Tuning a nanobody against a Selenomonas PRD domain protein

The target is a PRD domain-containing protein from Selenomonas, or possibly one domain of it: MMLDAQFDVDMPEDEAGFIAMHLIDAQLDLKQPMADKILHLIEEISNIVRRTCGIEFDKDSLPYYRFVTHLKFFAQRMFSGVNPPQDDVDEEMEAMVQKKYQRAHECVEKIAAFLARKYRYAVSGDEQFYLMIHIAKIIRKSQE

The starting design is a nanobody: EVQLVESGGGLVQAGGSLRLSCVASGITLGRWPTAWYRQPPGNERDWVATIGTTLTVYADSVKGRFTVSRDNAKNTLYLQMNSLEPEDTATYYCWDAKKGIWGQGTLVTVSS

Co-folded model of the target and the binder:
């Protein structure tokens, strides 16, 4: 239910934009249960990456496209209740990668803690490993 | 062959303390996050605390009262619970991120 507000025909642009955003949100809330959750999660995780790693995304880059695509499928699994994938990644290789990409690893741990706190979702080591790889590529791109 | 075994639960009066243990076998704790969760009677499992390689975080409801720690020599995760309240009554579970596995749980009952 949108708040009832009487609007002057000559409303300022900022007020018209604010009202349009509320109408769009109401329409999305009524008709888009899964897509809105996925988009919101992608934004939340992206904000954690930006703040923790101290970077800005190059939204036209291939690493960014791959990162967002990965987040979309991750979010679909999370909200659909699908069990996280398990694999047999060599523990020594995992440790070496974690040590080499410490900034990405720290970022993934913050993402995992956030998901546990807000969404009660326990991010598996395999999911964290693949997130770390994507974030490491984002960090490298930002330094070029 | 990978196992997490929780222990240390029991009955305690409000305001009291307990220390829970989670002994791991088949994996080495500390290379991936490990966590404590709890399931109050009749409710869903809820997150309590996570200890990772770079950070330690707590749910708002336990912050300042609970402390998670790890002993590498014993491959054991601990949860020190102080100033316990009746709403802390739950079965407490250890969780390991590397294999995505749960322990069997240990029951904590806090009487008023």
């Amino acid at each position: 239910m949108m708040l009832d507000a009487q609007f002057d025909v000559d409303m300022p642009e900022d007020e018209a934009g604010f009202i349009a955003m509320h109408l769009i949100d109401a329409q999305l809330d009524l008709k888009q249960p899964m897509a809105d959750k996925i988009l919101h999660l992608i934004e939340e995780i992206s904000n954690i990456v930006r703040r923790t790693c101290g970077i800005e995304f190059d939204k036209d880059s291939l690493p960014y496209y791959r990162f967002v695509t990965h987040l979309k499928f991750f979010a679909q699994r999370m909200f659909s209740g699908v069990n996280p994938p398990q694999d047999d990644v060599d523990e020594e290789m995992e440790a070496m990668v974690q040590k080499k990409y410490q900034r990405a690893h720290e970022c993934v741990e913050k993402i995992a803690a956030f998901l546990a706190r807000k969404y009660r979702y326990a991010v598996s080591g395999d999911e964290q490993f693949y997130l770390m790889i994507h974030i490491a590529k984002i960090i490298r791109k930002s330094q070029e | 062959e990978v196992q997490l075994v929780e222990s240390g639960g029991g009955l305690v009066q409000a305001g009291g303390s307990l220390r829970l243990s989670c002994v791991a076998s088949g994996i080495t704790l500390g290379r991936w996050p490990t966590a404590w969760y709890r399931q109050p009677p009749g409710n869903e499992r809820d997150w309590v605390a996570t200890i990772g390689t770079t950070l330690t975080v707590y749910a708002d409801s336990v912050k300042g009262r609970f402390t998670v720690s790890r002993d590498n020599a014993k491959n054991t995760l601990y949860l020190q619970m102080n100033s316990l309240e009746p709403e802390d009554t739950a079965t407490y579970y250890c969780w390991d991120a590397k294999k995505g596995i749960w322990g069997q749980g240990t029951l904590v009952t806090v009487s008023s």

Every structure and binding effect described here comes from computation, and none has been measured. Residues are numbered sequentially along each chain, not by an antibody scheme.

The nanobody sits on a largely helical surface rich in glutamate. In CDR1, W32 lies against target E94, Q98, G125 and F129. In CDR2, T53, T54 and L55 gather around target E109. From CDR3, W95 rests on a target loop at A122 and V123, while A97 and K98 reach target G125 and E94, respectively. The framework joins in, with W47 against target A116 and R117, and D46 in a salt bridge with target R120. Each candidate is built from the best design so far, called the template, and compared with it.

1. T54Q, in CDR2, is predicted to be deleterious. The threonine touches target E106 and hydrogen bonds to target E109 through both backbone and side chain. Glutamine may be too long to keep that arrangement, but the model cannot place this candidate reliably, so its contacts are unknown. T54 stays.

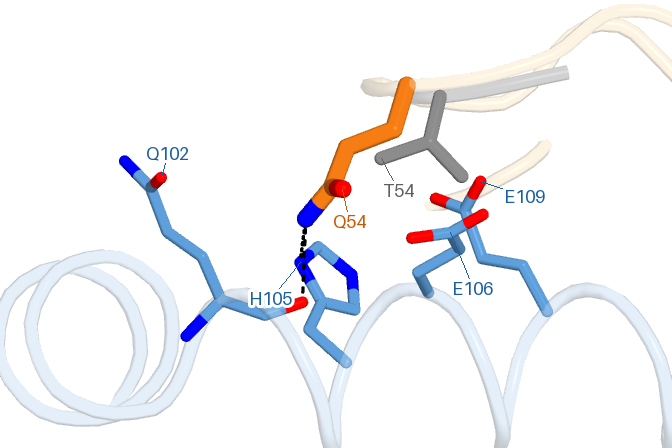
T54Q, with the old side chain in gray, the new one in orange, and target Q102, H105, E106 and E109 in blue. Dashes in these pictures mark polar contacts in a single prediction; the text counts only contacts that most of the models share.

2. K98T, in CDR3, brings a large predicted gain. The lysine lies against target E91 and E94, forming a salt bridge with the latter, whereas threonine makes no lasting contact. Next door, binder A97 now meets target S124. A shorter side chain may let the loop settle more comfortably, though the contacts hardly explain so large an effect. This candidate becomes the template.

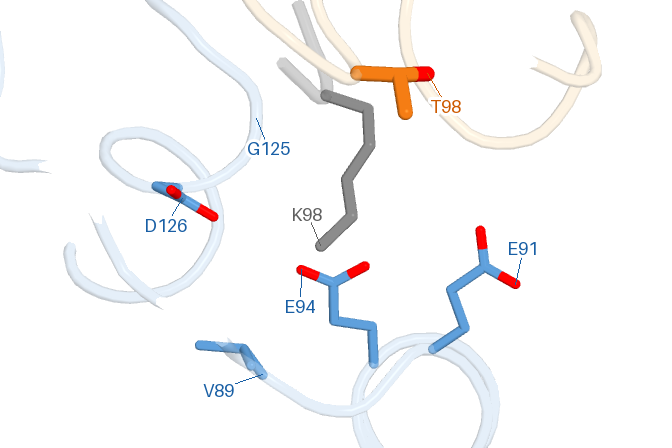
K98T beside target V89, E91, E94, G125 and D126.

3. With L55E in CDR2, the nanobody is predicted to bind worse. Leucine rests against target E109 and K110, and glutamate trades that packing for a salt bridge to K110. The new pair probably does not repay the lost nonpolar contact and the cost of bringing another negative charge near E109. The template keeps L55.

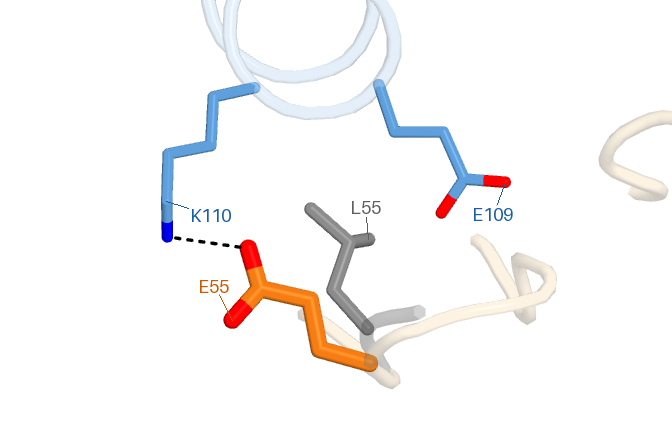
L55E with target E109 and K110.

4. W95M, in CDR3, is predicted to destabilize the complex. Tryptophan spans target A122, V123 and S124, while methionine reaches only A122. A broad, rigid ring seems to cover this loop better than a narrow, flexible chain, and W95 is retained.

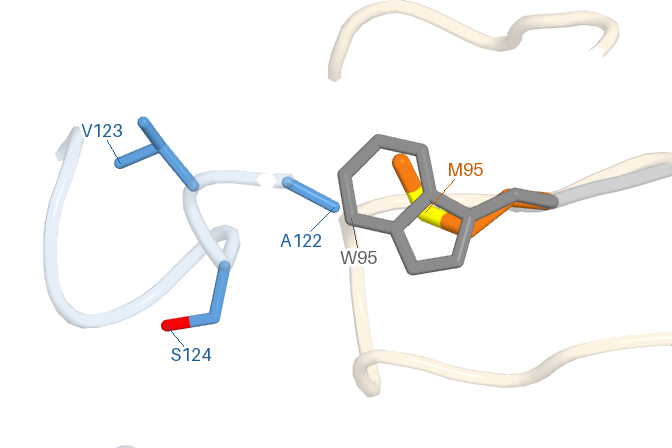
W95M against target A122, V123 and S124.

5. R31S and P33H in CDR1, together with T53I in CDR2, give a predicted loss. Serine keeps the backbone hydrogen bond to target Q98 but lacks the salt bridges that R31 makes in this template with target E91 and E94. Histidine replaces proline's packing against target E109 and Q128 with a hydrogen bond to Q128. Isoleucine, having no hydroxyl, loses side-chain hydrogen bonds to target H105 and E109. Any of the three could be responsible, and none is kept.

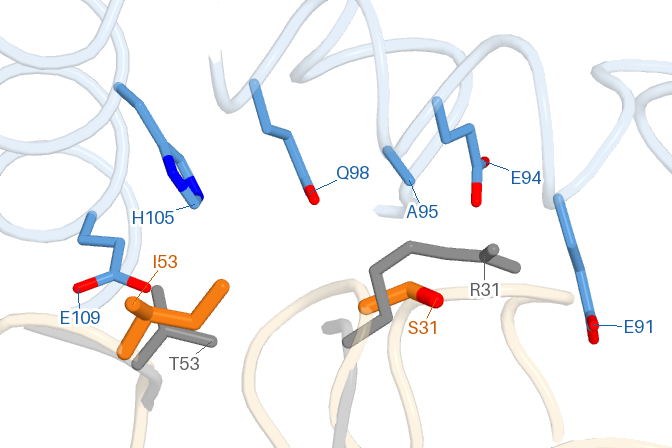
R31S and T53I among target E91, E94, A95, Q98, H105 and E109.

6. W32T, in CDR1, makes the nanobody far less likely to bind, by the model. Tryptophan hydrogen bonds to target E94 and also touches Q98, G125, Q128 and F129, linking two helical stretches of the target. Threonine is presumably too small to do the same, although no dependable pose emerges to show it. The change is dropped.

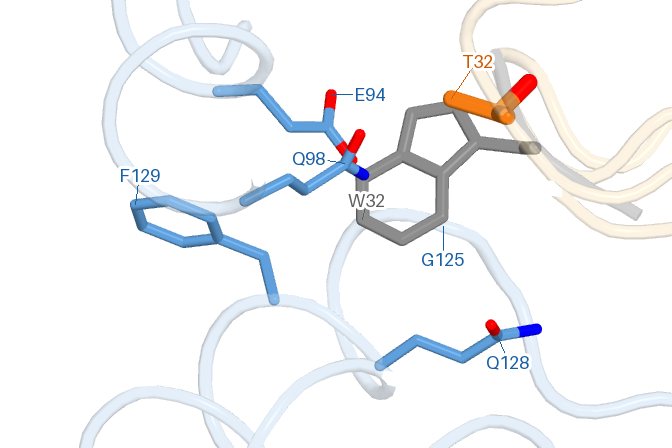
W32T with target E94, Q98, G125, Q128 and F129.

7. A97N, in CDR3, is predicted to bind worse. The hydrogen bond between its backbone and that of target G125 survives, but the residue now leans on target Q128 instead of S124, and binder P33 loses its own contact with Q128. Binder W32 gains contacts, yet the larger side chain may disturb a close fit around G125. A97 stays.

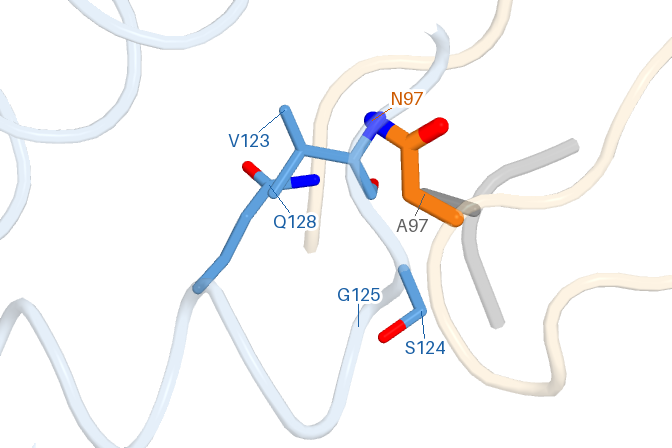
A97N near target V123, S124, G125 and Q128.

8. P33V, in CDR1, is predicted to be beneficial. Proline touches target E109 and Q128, and valine keeps only E109, so the contacts offer no clear reason. Valine may fit the space better, or free the backbone from the constraint of proline's ring. V33 enters the template.

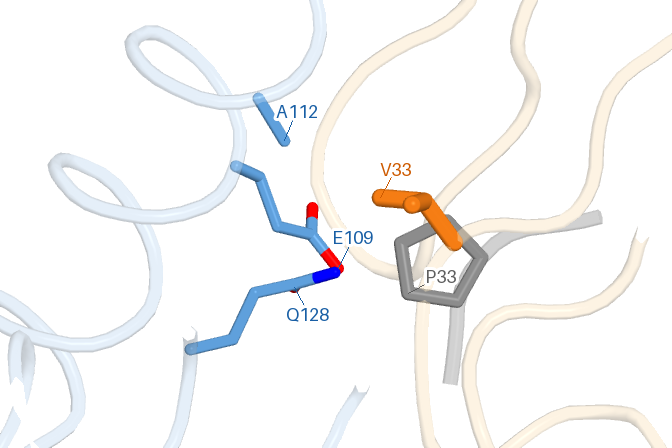
P33V beside target E109, A112 and Q128.

9. V57A, in CDR2, is predicted to be neutral. Both side chains merely graze target A113, which suggests that valine's extra methyl groups contribute little. The template is unchanged.

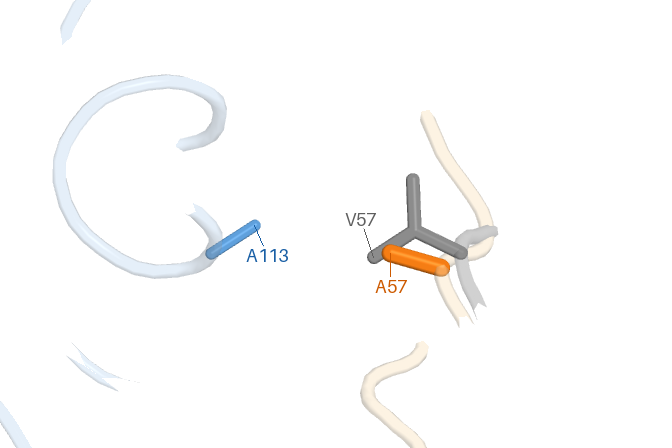
V57A next to target A113.

10. T53K and V57A in CDR2, combined with G100A in CDR3, are predicted to stabilize the complex. Lysine gives up threonine's side-chain hydrogen bond to target E109 and reaches target Q98 instead, keeping the backbone bond to E109 and the contact with target H105. Its charge may also suit this acidic surface. Binder A57 still only brushes target A113, and binder A100 lightly meets target Q86 and S124. Elsewhere, binder W32 picks up target M132, and binder Y58 gains a backbone hydrogen bond to target R117, although binder K63 brings a like charge near that arginine. V57A was neutral alone, but the other changes cannot be separated. All three are carried forward.

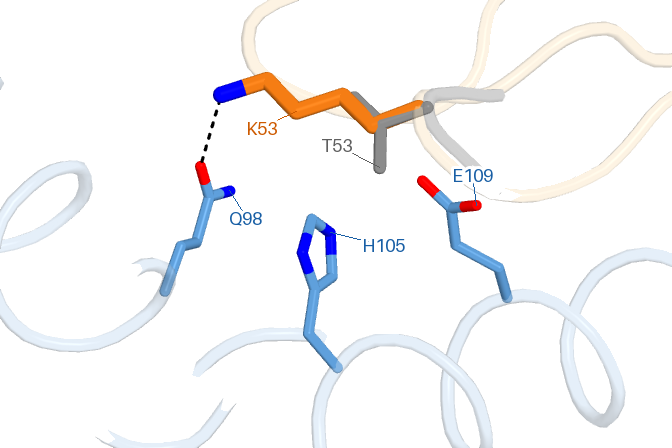
T53K with target Q98, H105 and E109.

11. L55V leaves predicted binding about where it was. Valine keeps the backbone hydrogen bond and packing with target E109, while falling short of target K110 and A113. Set beside the glutamate result, this suggests that nonpolar contact with E109 matters more than leucine's full reach. L55 remains.

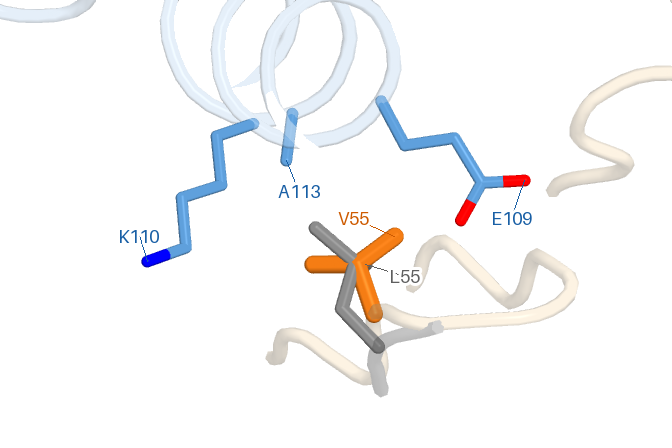
L55V beside target E109, K110 and A113.

12. W32L is a predicted loss. Leucine still touches target E94 and G125, but loses the hydrogen bond to E94 and the contacts with target Q98, Q128, F129 and M132. Being hydrophobic is apparently not enough here, since tryptophan supplies both a wide surface and a ring NH that can donate a hydrogen bond. The template keeps W32.

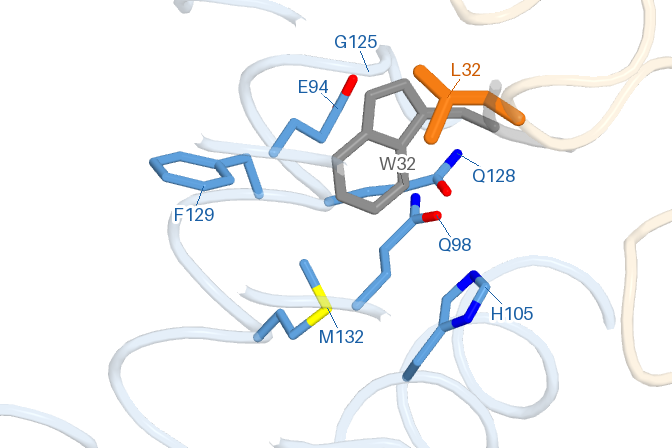
W32L among target E94, Q98, H105, G125, Q128, F129 and M132.

13. R31Q makes no appreciable difference to predicted binding. Glutamine loses the salt bridges to target E91 and E94, keeps the backbone hydrogen bond to target Q98 and settles against target A95. Those bridges may be worth little overall, as is common where water competes for charged groups, or new contacts may offset them. The change is not adopted.

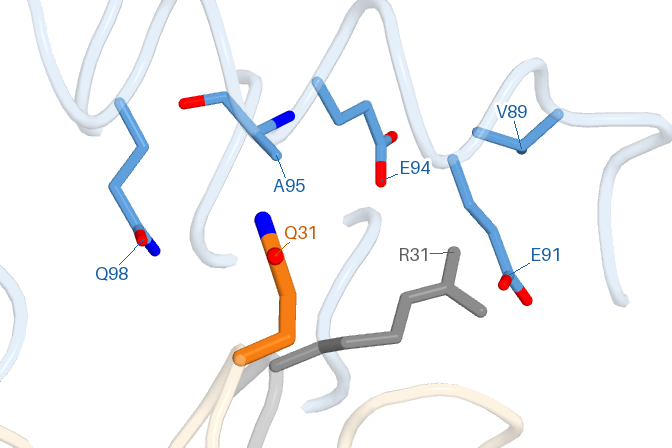
R31Q near target V89, E91, E94, A95 and Q98.

14. A97V is predicted to be strongly deleterious. The backbone bond to target G125 persists, but the contact with target S124 disappears, as does the hydrogen bond from binder Y58 to target R117. As with asparagine, there may be too little room, and valine's branching right beside the backbone could make it especially awkward. Alanine stays.

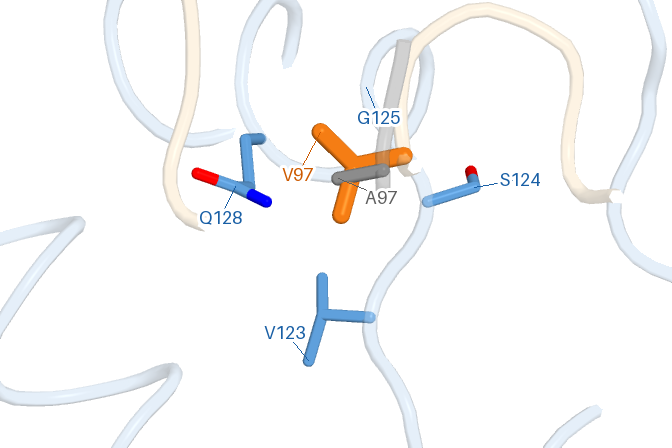
A97V with target V123, S124, G125 and Q128.

15. A candidate with G52P in CDR2 and A97L and T98K in CDR3 is predicted to bind far worse. In the template, G52 skims target E109, A97 sits against target S124 and G125, and T98 makes only glancing contact. The new pose is too uncertain to interpret. Earlier candidates cast suspicion on both the bulk at binder position 97 and the restored lysine, and proline may strain CDR2, but their shares are unknown. All are discarded.

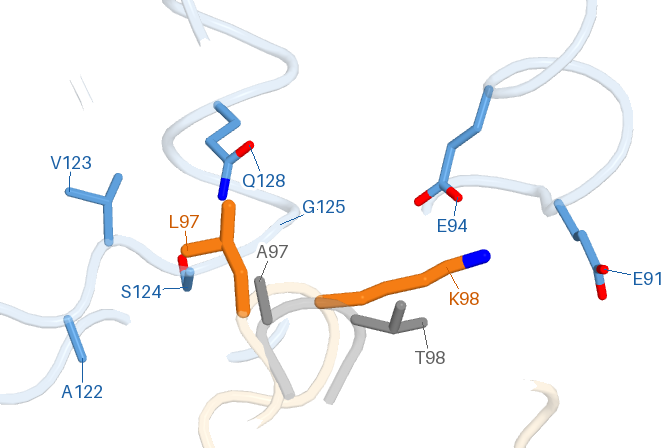
A97L and T98K laid onto the template's pose, with target E91, E94, A122 through G125, and Q128.

16. K53R, T54I and L55A, all in CDR2, are together predicted to destabilize the complex. Each position keeps its backbone hydrogen bond to target E109. However, arginine loses the bond to target Q98, isoleucine adds packing but loses the hydroxyl bond to target E109, and alanine gives up leucine's packing against target E109, K110 and A113. The side chains therefore seem to matter, though no single change can be blamed. The template stands.

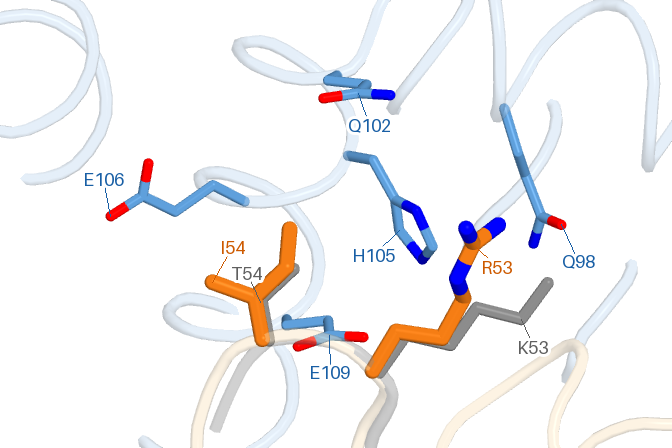
K53R and T54I with target Q98, Q102, H105, E106 and E109.

The best design overall is candidate 10, which carries P33V, T53K, V57A, K98T and G100A. Its interface is modelled with confidence, and it is predicted to bind far better than the starting design.

Its sequence is: EVQLVESGGGLVQAGGSLRLSCVASGITLGRWVTAWYRQPPGNERDWVATIGKTLTAYADSVKGRFTVSRDNAKNTLYLQMNSLEPEDTATYYCWDATKAIWGQGTLVTVSS

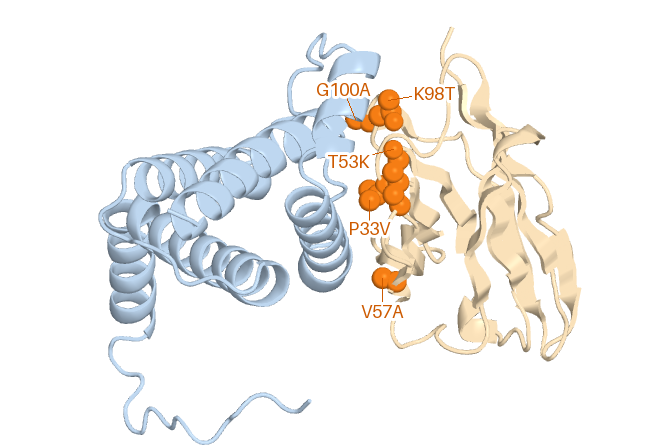
The whole final complex, with the target in pale blue, the binder in pale orange and the side chains that differ from the start as orange spheres.

Against this target, the predictions favor two broad aromatic anchors: binder W32 between the target helices bearing E94 and F129, and binder W95 across the target loop from A122 to S124. Around target E109, they favor CDR2 backbone hydrogen bonds, supported by the binder's threonine at 54, leucine or valine at 55, and valine at 33. Binder K53 and A100 are favored as part of a combination. In CDR3, the model prefers a small alanine at 97, close to target S124 and G125, and threonine over lysine at 98. Binder positions 31 and 57 are more forgiving, accepting glutamine and alanine, respectively.

The changes to avoid, by the model, are shrinking either anchor, enlarging binder A97, replacing the hydroxyl-bearing T54 and putting glutamate at binder position 55. Although this surface is highly charged, an extra salt bridge is a poor guide to predicted binding, and a close fit appears to count for more.